Minibinder variants against a bacterial cupin protein

The target is a bacterial protein of the quercetin dioxygenase-like cupin family. Its binding site combines a largely hydrophobic patch of strands, histidine-rich loops and a partly helical stretch near the C-terminus.

Target sequence: MEAHNYDWQSVPREQVNETFVRQLITGGGVMLARLELKVGCVVPVHSHHNEQVSTVLSGRIKFFLGERELILGPGETLVIPPHVSHGAEVLEDFVGFDIFNPPREDWINGSDAYLRK

Starting minibinder, 93 residues: NHYEAPIREIARRLRAGPVETEQEFQNLVEEFMDALLTPEMEAALKANPSFNLKLQLRLHGRLVARLEAEDPEEALEESAEDYFREYDAWARR

Folding the sequences together gives this model.
């Protein structure tokens, strides 16, 4: 497996639902997702075995996890351990990244119905 | 109750065999949650996403724990009762 460089402008954009666009770069052990989420976008509560790191470039997003609710803005990062239930509500038009280890197979094969409502 | 037949069907599927993937489990949870909604509830929760997410978060954790410890139909019924109790308490405000 060789190193491969990418330009986000060349990565296909997927419109997952009316408020949710994503672009995926998947390596052997890590997935890097660039997300564009419109204000009012809701990610329903779910959990997965993948460790998730979410970081905000612009906008504001509210995470709901465990006993906690927290709002993240630009420059802030959240680590969600495997199997921790979480959901989110976008409060201002958002651009950011999600990192998953291992890669989200449901995002690769399109079986992520909970996002496509 | 509008959700009793759907709950029995979901419970039958859970008894028939283990859920093989995380996505299959998530789809089943969503099917359960959808079965609880009336059109009035759906409209109210869509208009109040912060409350909806709080409700989902609490219910999701309880349902997972119950499914590990109890008969699937009992777990789903108890979770439905929690859902309506919390919704009704909020809706009266």
């Amino acid at each position: 497996m060789e190193a491969h460089n990418y330009d986000w402008q060349s990565v296909p954009r997927e419109q997952v639902n009316e408020t949710f666009v994503r672009q995926l770069i998947t390596g052997g052990g890590v997935m890097l997702a660039r997300l564009e989420l419109k204000v009012g976008c809701v990610v329903p509560v779910h959990s997965h075995h993948n460790e998730q790191v979410s970081t905000v470039l612009s906008g504001r997003i509210k995470f709901f996890l465990g006993e906690r609710e927290l709002i993240l803005g630009p420059g802030e990062t959240l680590v969600i351990p495997p199997h921790v239930s979480h959901g989110a509500e976008v409060l201002e038009d958002f651009v950011g990244f999600d990192i998953f280890n291992p890669p989200r197979e449901d995002w690769i094969n399109g079986s992520d119905a909970y996002l496509r409502k | 109750n509008h959700y009793e037949a759907p709950i029995r069907e979901i419970a039958r599927r859970l008894r028939a065999g283990p859920v093989e993937t995380e996505q299959e489990f998530q789809n089943l949870v969503e099917e359960f949650m959808d079965a609880l909604l009336t059109p009035e509830m759906e409209a109210a929760l869509k208009a109040n996403p912060s409350f909806n997410l709080k409700l989902q978060l609490r219910l999701h954790g309880r349902l997972v724990a119950r499914l590990e410890a109890e008969d699937p139909e009992e777990a789903l019924e108890e979770s439905a009762e929690d859902y309506f109790r919390e919704y009704d308490a909020w809706a009266r405000r």

The binder meets the site with two helices. Helix 2 lies against target residues V45, H46, H48, H49, S111, Y114 and K117. Helix 4 covers the patch around target V42, V45 and F64, which is bordered by the charged K62, E69 and E89. All structures and binding changes here are computed predictions, unconfirmed by measurement. Each variant is made from the best design so far and ranked against it.

1. The substitution is Q26->N, in helix 2. Binder Q26 hydrogen-bonds to the backbone of target V45 and rests against H46 and Y114. Against the target, Q26->N makes for an essentially unchanged binder in the prediction, so it is not kept. The shorter amide retains both ring contacts and bonds to the backbone of target S47 instead. Nearby, binder N27 takes over from Q23 at target S111 and also reaches A113. These exchanges seem to balance.

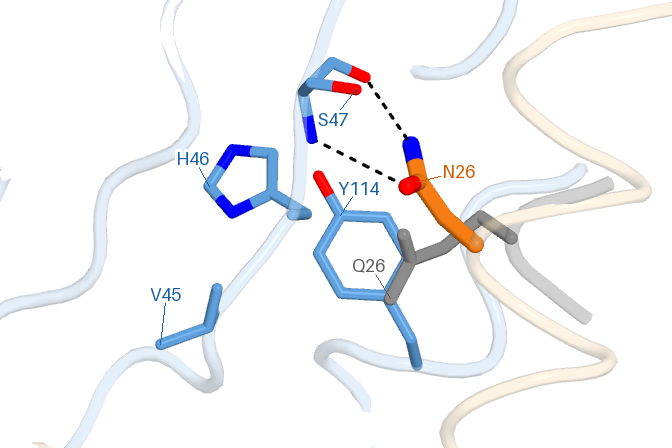
Q26->N beside target V45, H46, S47 and Y114, with the old side chain gray, the new one orange and target residues blue. Throughout, dashed lines are the polar contacts of just the one model drawn; the text follows the consensus of the predictions, so the two can differ.

2. K54->R alters a helix 4 lysine that lies against target F64 and forms a salt bridge with E69. Predicted effect on the binder's hold on the target: tighter. This becomes the best design so far. Arginine keeps both partners, and binder S50 gains a hydrogen bond to target E89. That bond and the broad guanidinium group may outweigh the cost of bringing a positive charge near target K62.

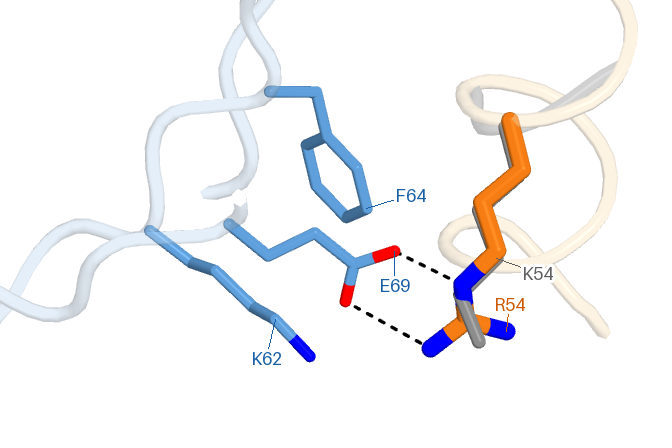
K54->R with target K62, F64 and E69.

3. This trial pairs E22->P with K46->E. Binder E22, in helix 2, touches target H48 and hydrogen-bonds to both the backbone and side chain of H49, while binder K46, in helix 3, has no lasting target contact. The computed verdict is reduced binding, and both are dropped. The variant cannot be placed reliably on the target. Proline removes the carboxylate and may disturb the helix, but its effect cannot be separated from the charge reversal.

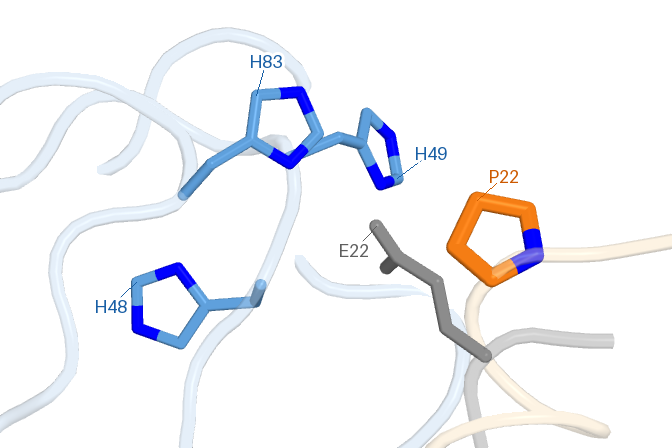
E22->P with target H48, H49 and H83.

4. L53->S replaces a helix 4 leucine seated among target V42, F64, A88 and E89. In this variant, the modelled interaction with the target is greatly weakened, so leucine stays. No dependable bound arrangement emerges. A small polar serine probably cannot cover the hydrophobic surface that leucine buries.

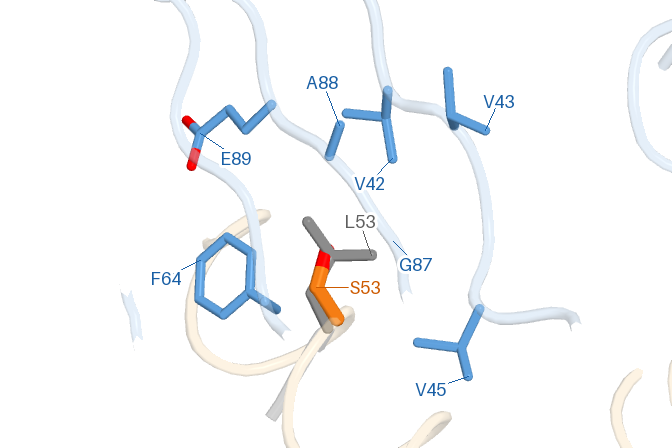
L53->S laid onto the earlier design's pose, with target residues including V42, F64, A88 and E89.

5. L57->M sits one turn further along helix 4, where leucine contacts target V45, F64, L65, G66 and S85. The mutant's predicted classification is affinity-enhancing, and it is carried forward. Methionine keeps those neighbours and adds target H86, suggesting that a longer, flexible chain follows this surface better. Elsewhere, binder E30 gains contact with target K117, and binder S50 hydrogen-bonds to target K62.

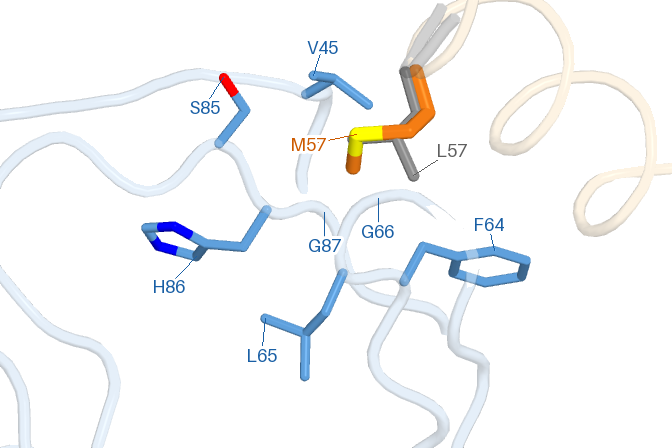
L57->M with target residues including V45, F64, S85 and H86.

6. E22->L replaces the binder glutamate that touches target H48 and hydrogen-bonds to H49. Against the target, this is predicted to make a worse binder, and it is set aside. Leucine still meets H48 but loses H49, and binder E30 loses its contact with target K117. The likely cost is a nonpolar side chain's inability to hydrogen-bond with the histidine loop.

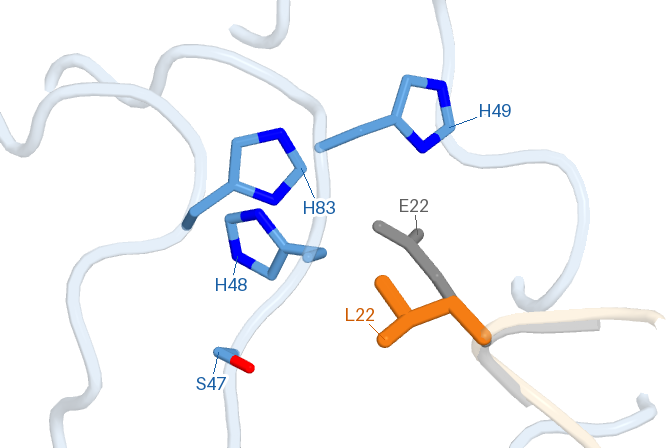
E22->L with target S47, H48, H49 and H83.

7. E22->N puts a neutral amide in place of the same glutamate, beside target H48 and H49. Expected effect on the binder's hold: looser, so glutamate remains. Asparagine touches H48 and bonds to the backbone of target S47, but the H49 bonds disappear, and binder Q23 no longer nestles against target S111. Polarity alone appears insufficient here; glutamate's reach, charge or both probably matter.

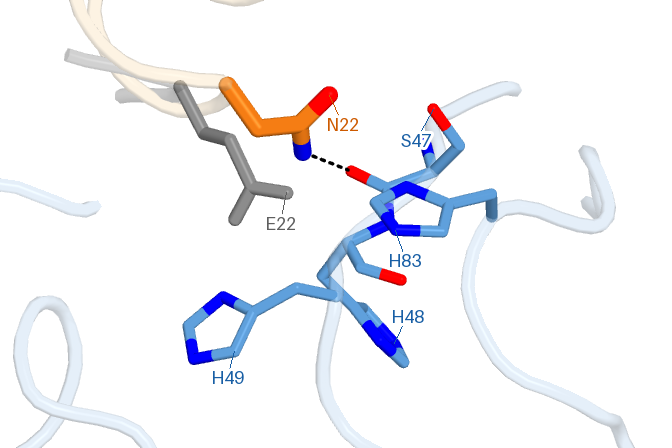
E22->N with target S47, H48, H49 and H83.

8. E30->D shortens a helix 2 glutamate that contacts target Y114 and K117 and hydrogen-bonds to the Y114 backbone. The predicted verdict is roughly unchanged binding, and the best design so far stands. Aspartate only leans against Y114, which suggests that the lost bond and K117 contact bring little net benefit.

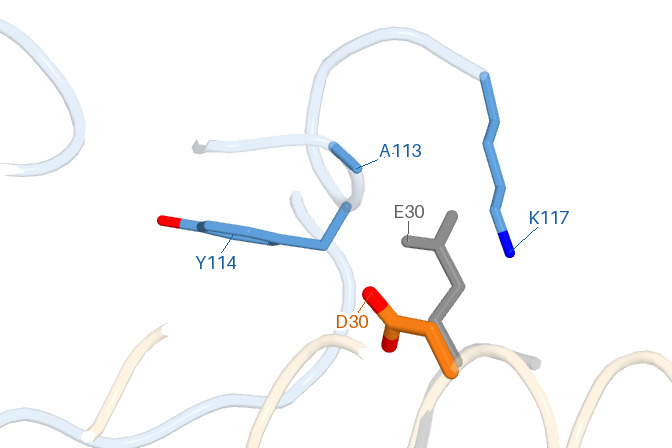
E30->D with target A113, Y114 and K117.

9. D34->Y replaces a helix 2 aspartate that forms a salt bridge with target K117. In this variant, the computed interaction is about preserved, and the substitution is not adopted. Tyrosine finds no consistent partner on the target. The salt bridge seems dispensable, as is common for charge pairs exposed to water.

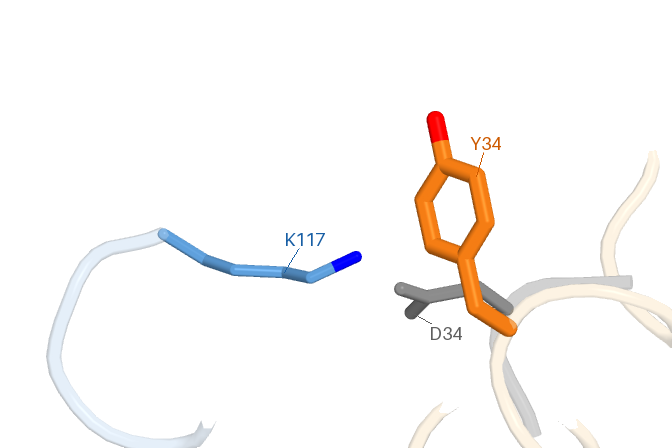
D34->Y with target K117.

10. Q26->Y introduces a ring where binder Q26 now touches target H46 and bonds to the S47 backbone. The mutant is classed as approximately affinity-neutral in the prediction and is not kept. Tyrosine contacts both residues and hydrogen-bonds to S47. Binder E22 meanwhile trades its hold on the target H49 side chain for bonds to S47 and H83. There is apparently room for the ring, without a net advantage.

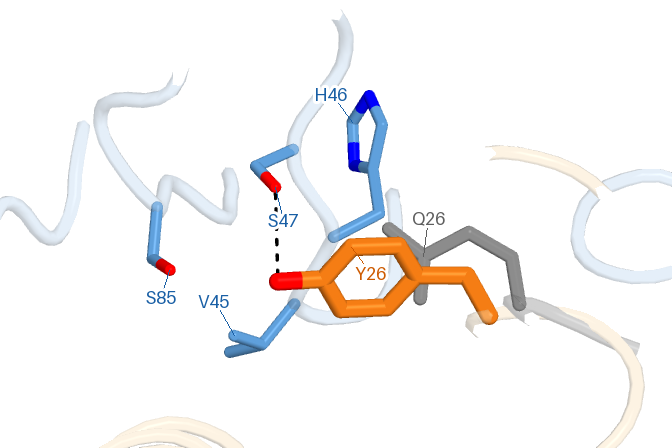
Q26->Y with target V45, H46, S47 and S85.

11. Q26->N and E30->A are made together. Binder Q26 meets target H46 and the S47 backbone, while binder E30 meets target Y114 and K117. Against the target, the pair makes for a better predicted binder, and both are carried forward. N26 keeps glutamine's contacts and adds Y114; A30 still touches Y114 but gives up the backbone bond and K117. Binder N27 again replaces Q23 at target S111 and bonds to the A113 backbone. Smaller side chains may let helix 2 settle more favorably. Q26->N was neutral in the starting design and E30->A is untested alone, so the credit belongs to the pair.

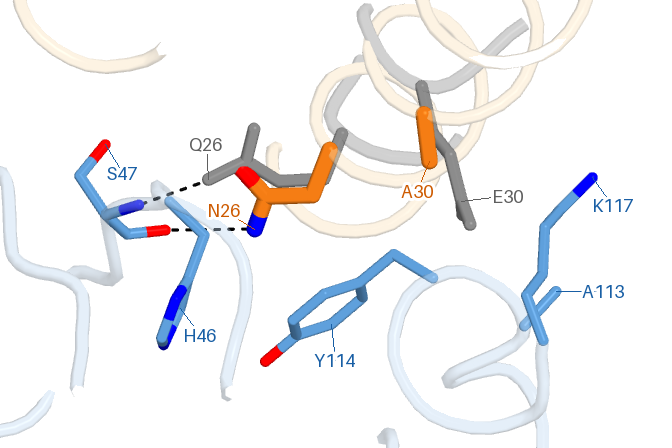
Q26->N and E30->A with target H46, S47, A113, Y114 and K117.

12. M57->D replaces the binder methionine spanning target V45, F64, L65, G66, S85 and H86. Modelled effect on the binder's hold: far looser. Methionine stays. Aspartate reaches only G66, bonding to its backbone, while binder H60 gains a bond to target S85. These additions probably cannot repay the lost nonpolar contact and the cost of a charge beside a hydrophobic patch.

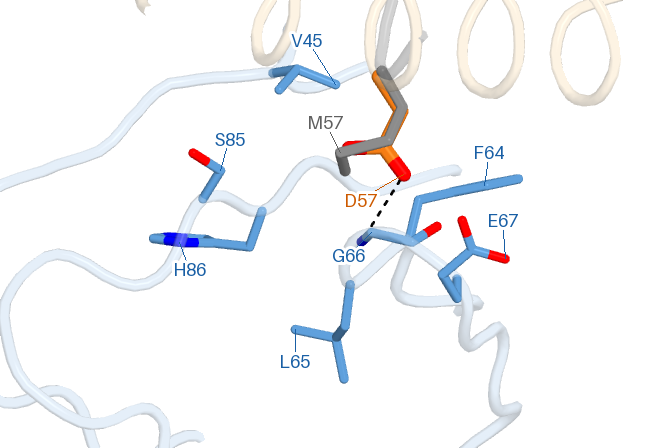
M57->D with target residues including V45, F64, G66 and S85.

13. F25->Q changes a helix 2 phenylalanine with no persistent target contact. The computed verdict is greatly improved binding, making this the best design so far. Glutamine only grazes target S47. Binder E22 leaves the side chain of target H49 and hydrogen-bonds to S47 and H83, but a similar shift brings no gain in trial 10, so the contacts do not explain the result well. An effect on how helix 2 sits within the binder is possible.

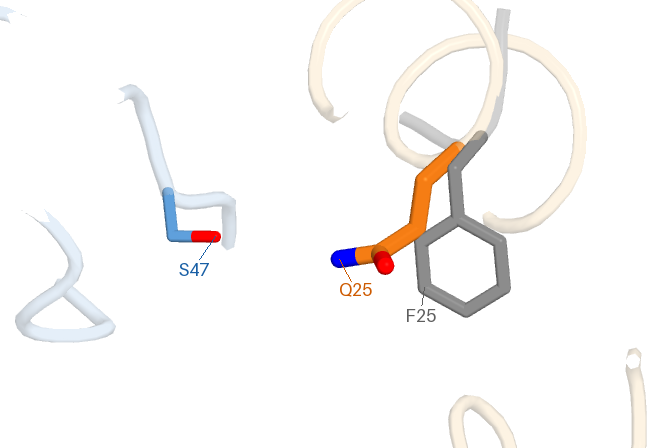
F25->Q with target S47.

14. A30->Y enlarges the binder alanine resting against target Y114. In this variant, the predicted interaction is weakened, and alanine is retained. Tyrosine keeps Y114, reaches target P44 and V45, and bonds to the V45 backbone. Binder H60 gains contact with target H46, while binder R54 fits less closely against target E69. Despite its added contacts, the bulky ring may push the helices out of their preferred seating.

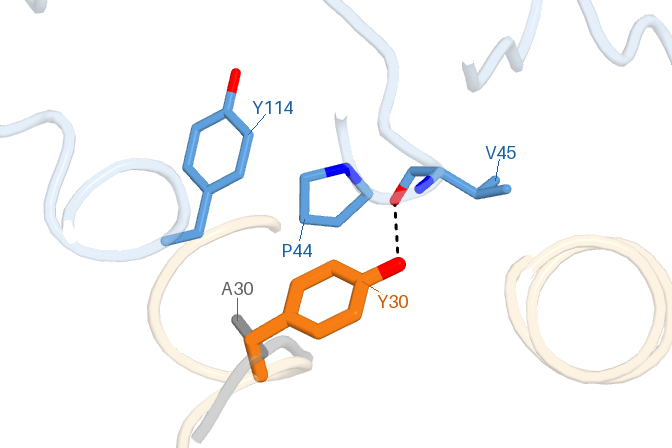
A30->Y with target P44, V45 and Y114.

15. This trial combines Q23->R and M57->F. Binder Q23, in helix 2, now touches target D106, and binder M57 lies across target V45, F64, L65, G66 and H86. The double mutant's computed classification is strongly affinity-reducing, and neither substitution is kept. Arginine still meets D106, and phenylalanine keeps methionine's neighbours and adds S85. Binder S50 gains target F64, while binder L53 loses target G87. These modest differences do not explain so large a drop. The rigid ring may fit poorly, but either substitution could be responsible.

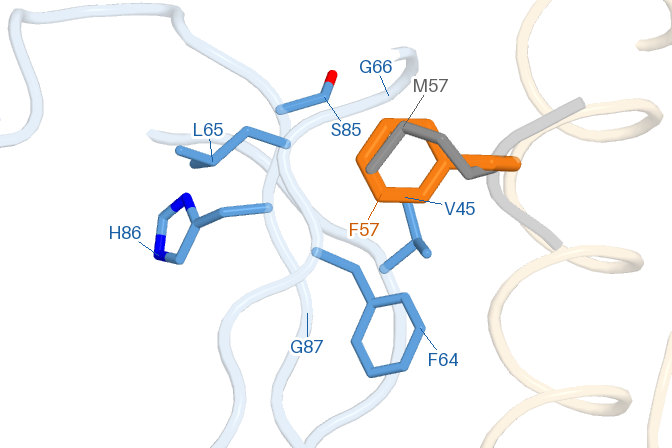
M57->F with target residues including V45, F64, S85 and H86.

16. L53->Y replaces the binder leucine now surrounded by target V42, P44, F64, G87, A88 and E89. Against the target, this makes for a far worse binder in the model, and it is dropped. Tyrosine lies instead against V45, F64 and G66, bonding to the G66 backbone. Binder S50 swaps its bonds to target K62 and E89 for one to E69. The ring seems too large for leucine's pocket; together with the serine result, this points to a need for both the right size and nonpolar character.

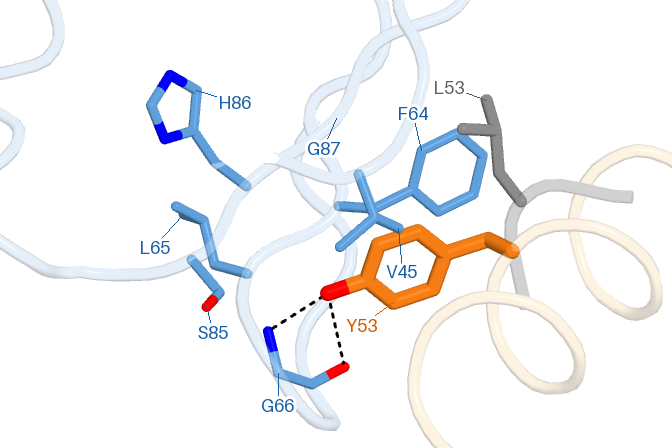
L53->Y with target residues including V45, F64 and G66.

17. Q56->I changes a helix 4 glutamine that lies along target P44 and V45 and hydrogen-bonds to the V45 backbone. The predicted verdict is sharply reduced binding, so glutamine stays. Isoleucine touches only V45, and binder L53 and M57 lose target P44 and L65, respectively. The backbone bond, which isoleucine's side chain cannot make, probably helps position the helix over the patch.

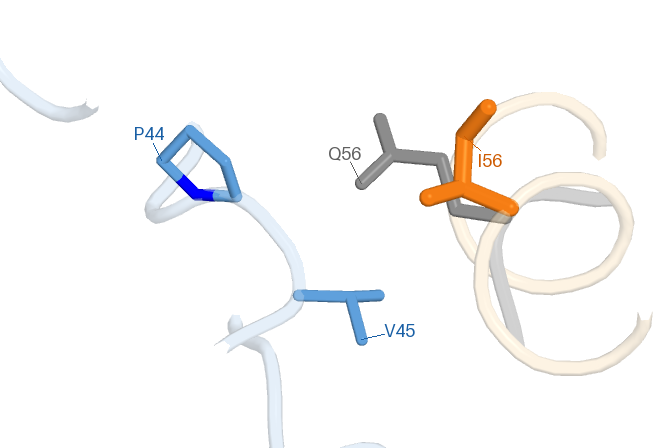
Q56->I with target P44 and V45.

The best design overall is the variant from trial 13, which carries F25->Q, Q26->N, E30->A, K54->R and L57->M. It is predicted to bind far better than the start, and its interface is modelled with confidence.

Final sequence: NHYEAPIREIARRLRAGPVETEQEQNNLVAEFMDALLTPEMEAALKANPSFNLRLQMRLHGRLVARLEAEDPEEALEESAEDYFREYDAWARR

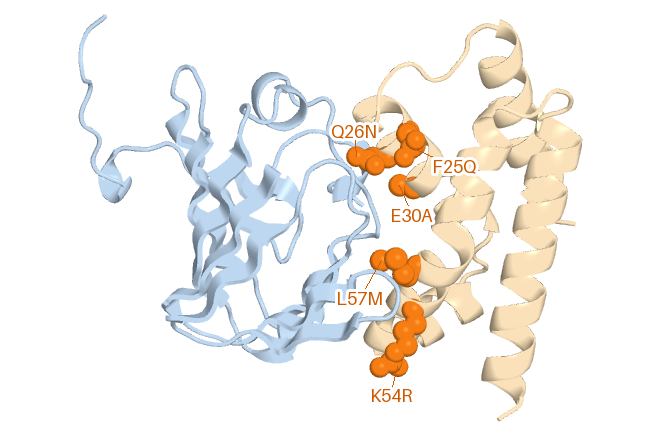
The final complex, with the target pale blue, the binder pale orange and the side chains that differ from the start as orange spheres.

On binder helix 4, the predictions favor well-fitted nonpolar side chains over the patch around target F64. Leucine suits position 53, where serine and tyrosine both fare far worse. Methionine improves on leucine at 57, while aspartate is strongly disfavored and phenylalanine, tested only alongside Q23->R, remains suspect. Around this core, the predictions favor glutamine at 56 to bond with the target V45 backbone, and arginine at 54 to lie against target F64 and pair with E69.

On binder helix 2, they favor glutamate at 22 for hydrogen bonds to the target's histidine-rich loops, and glutamine over phenylalanine at 25, although that position hardly meets the target. Asparagine at 26 with alanine at 30 is the preferred combination beside target Y114, with binder N27 bonding to the nearby target backbone. Contacts with target K117 appear optional. The changes to avoid are those that remove the hydrogen bonds of binder E22 or Q56, put a negative charge at 57, or place a bulky ring at 30 or 53, even when the new side chain makes a hydrogen bond of its own.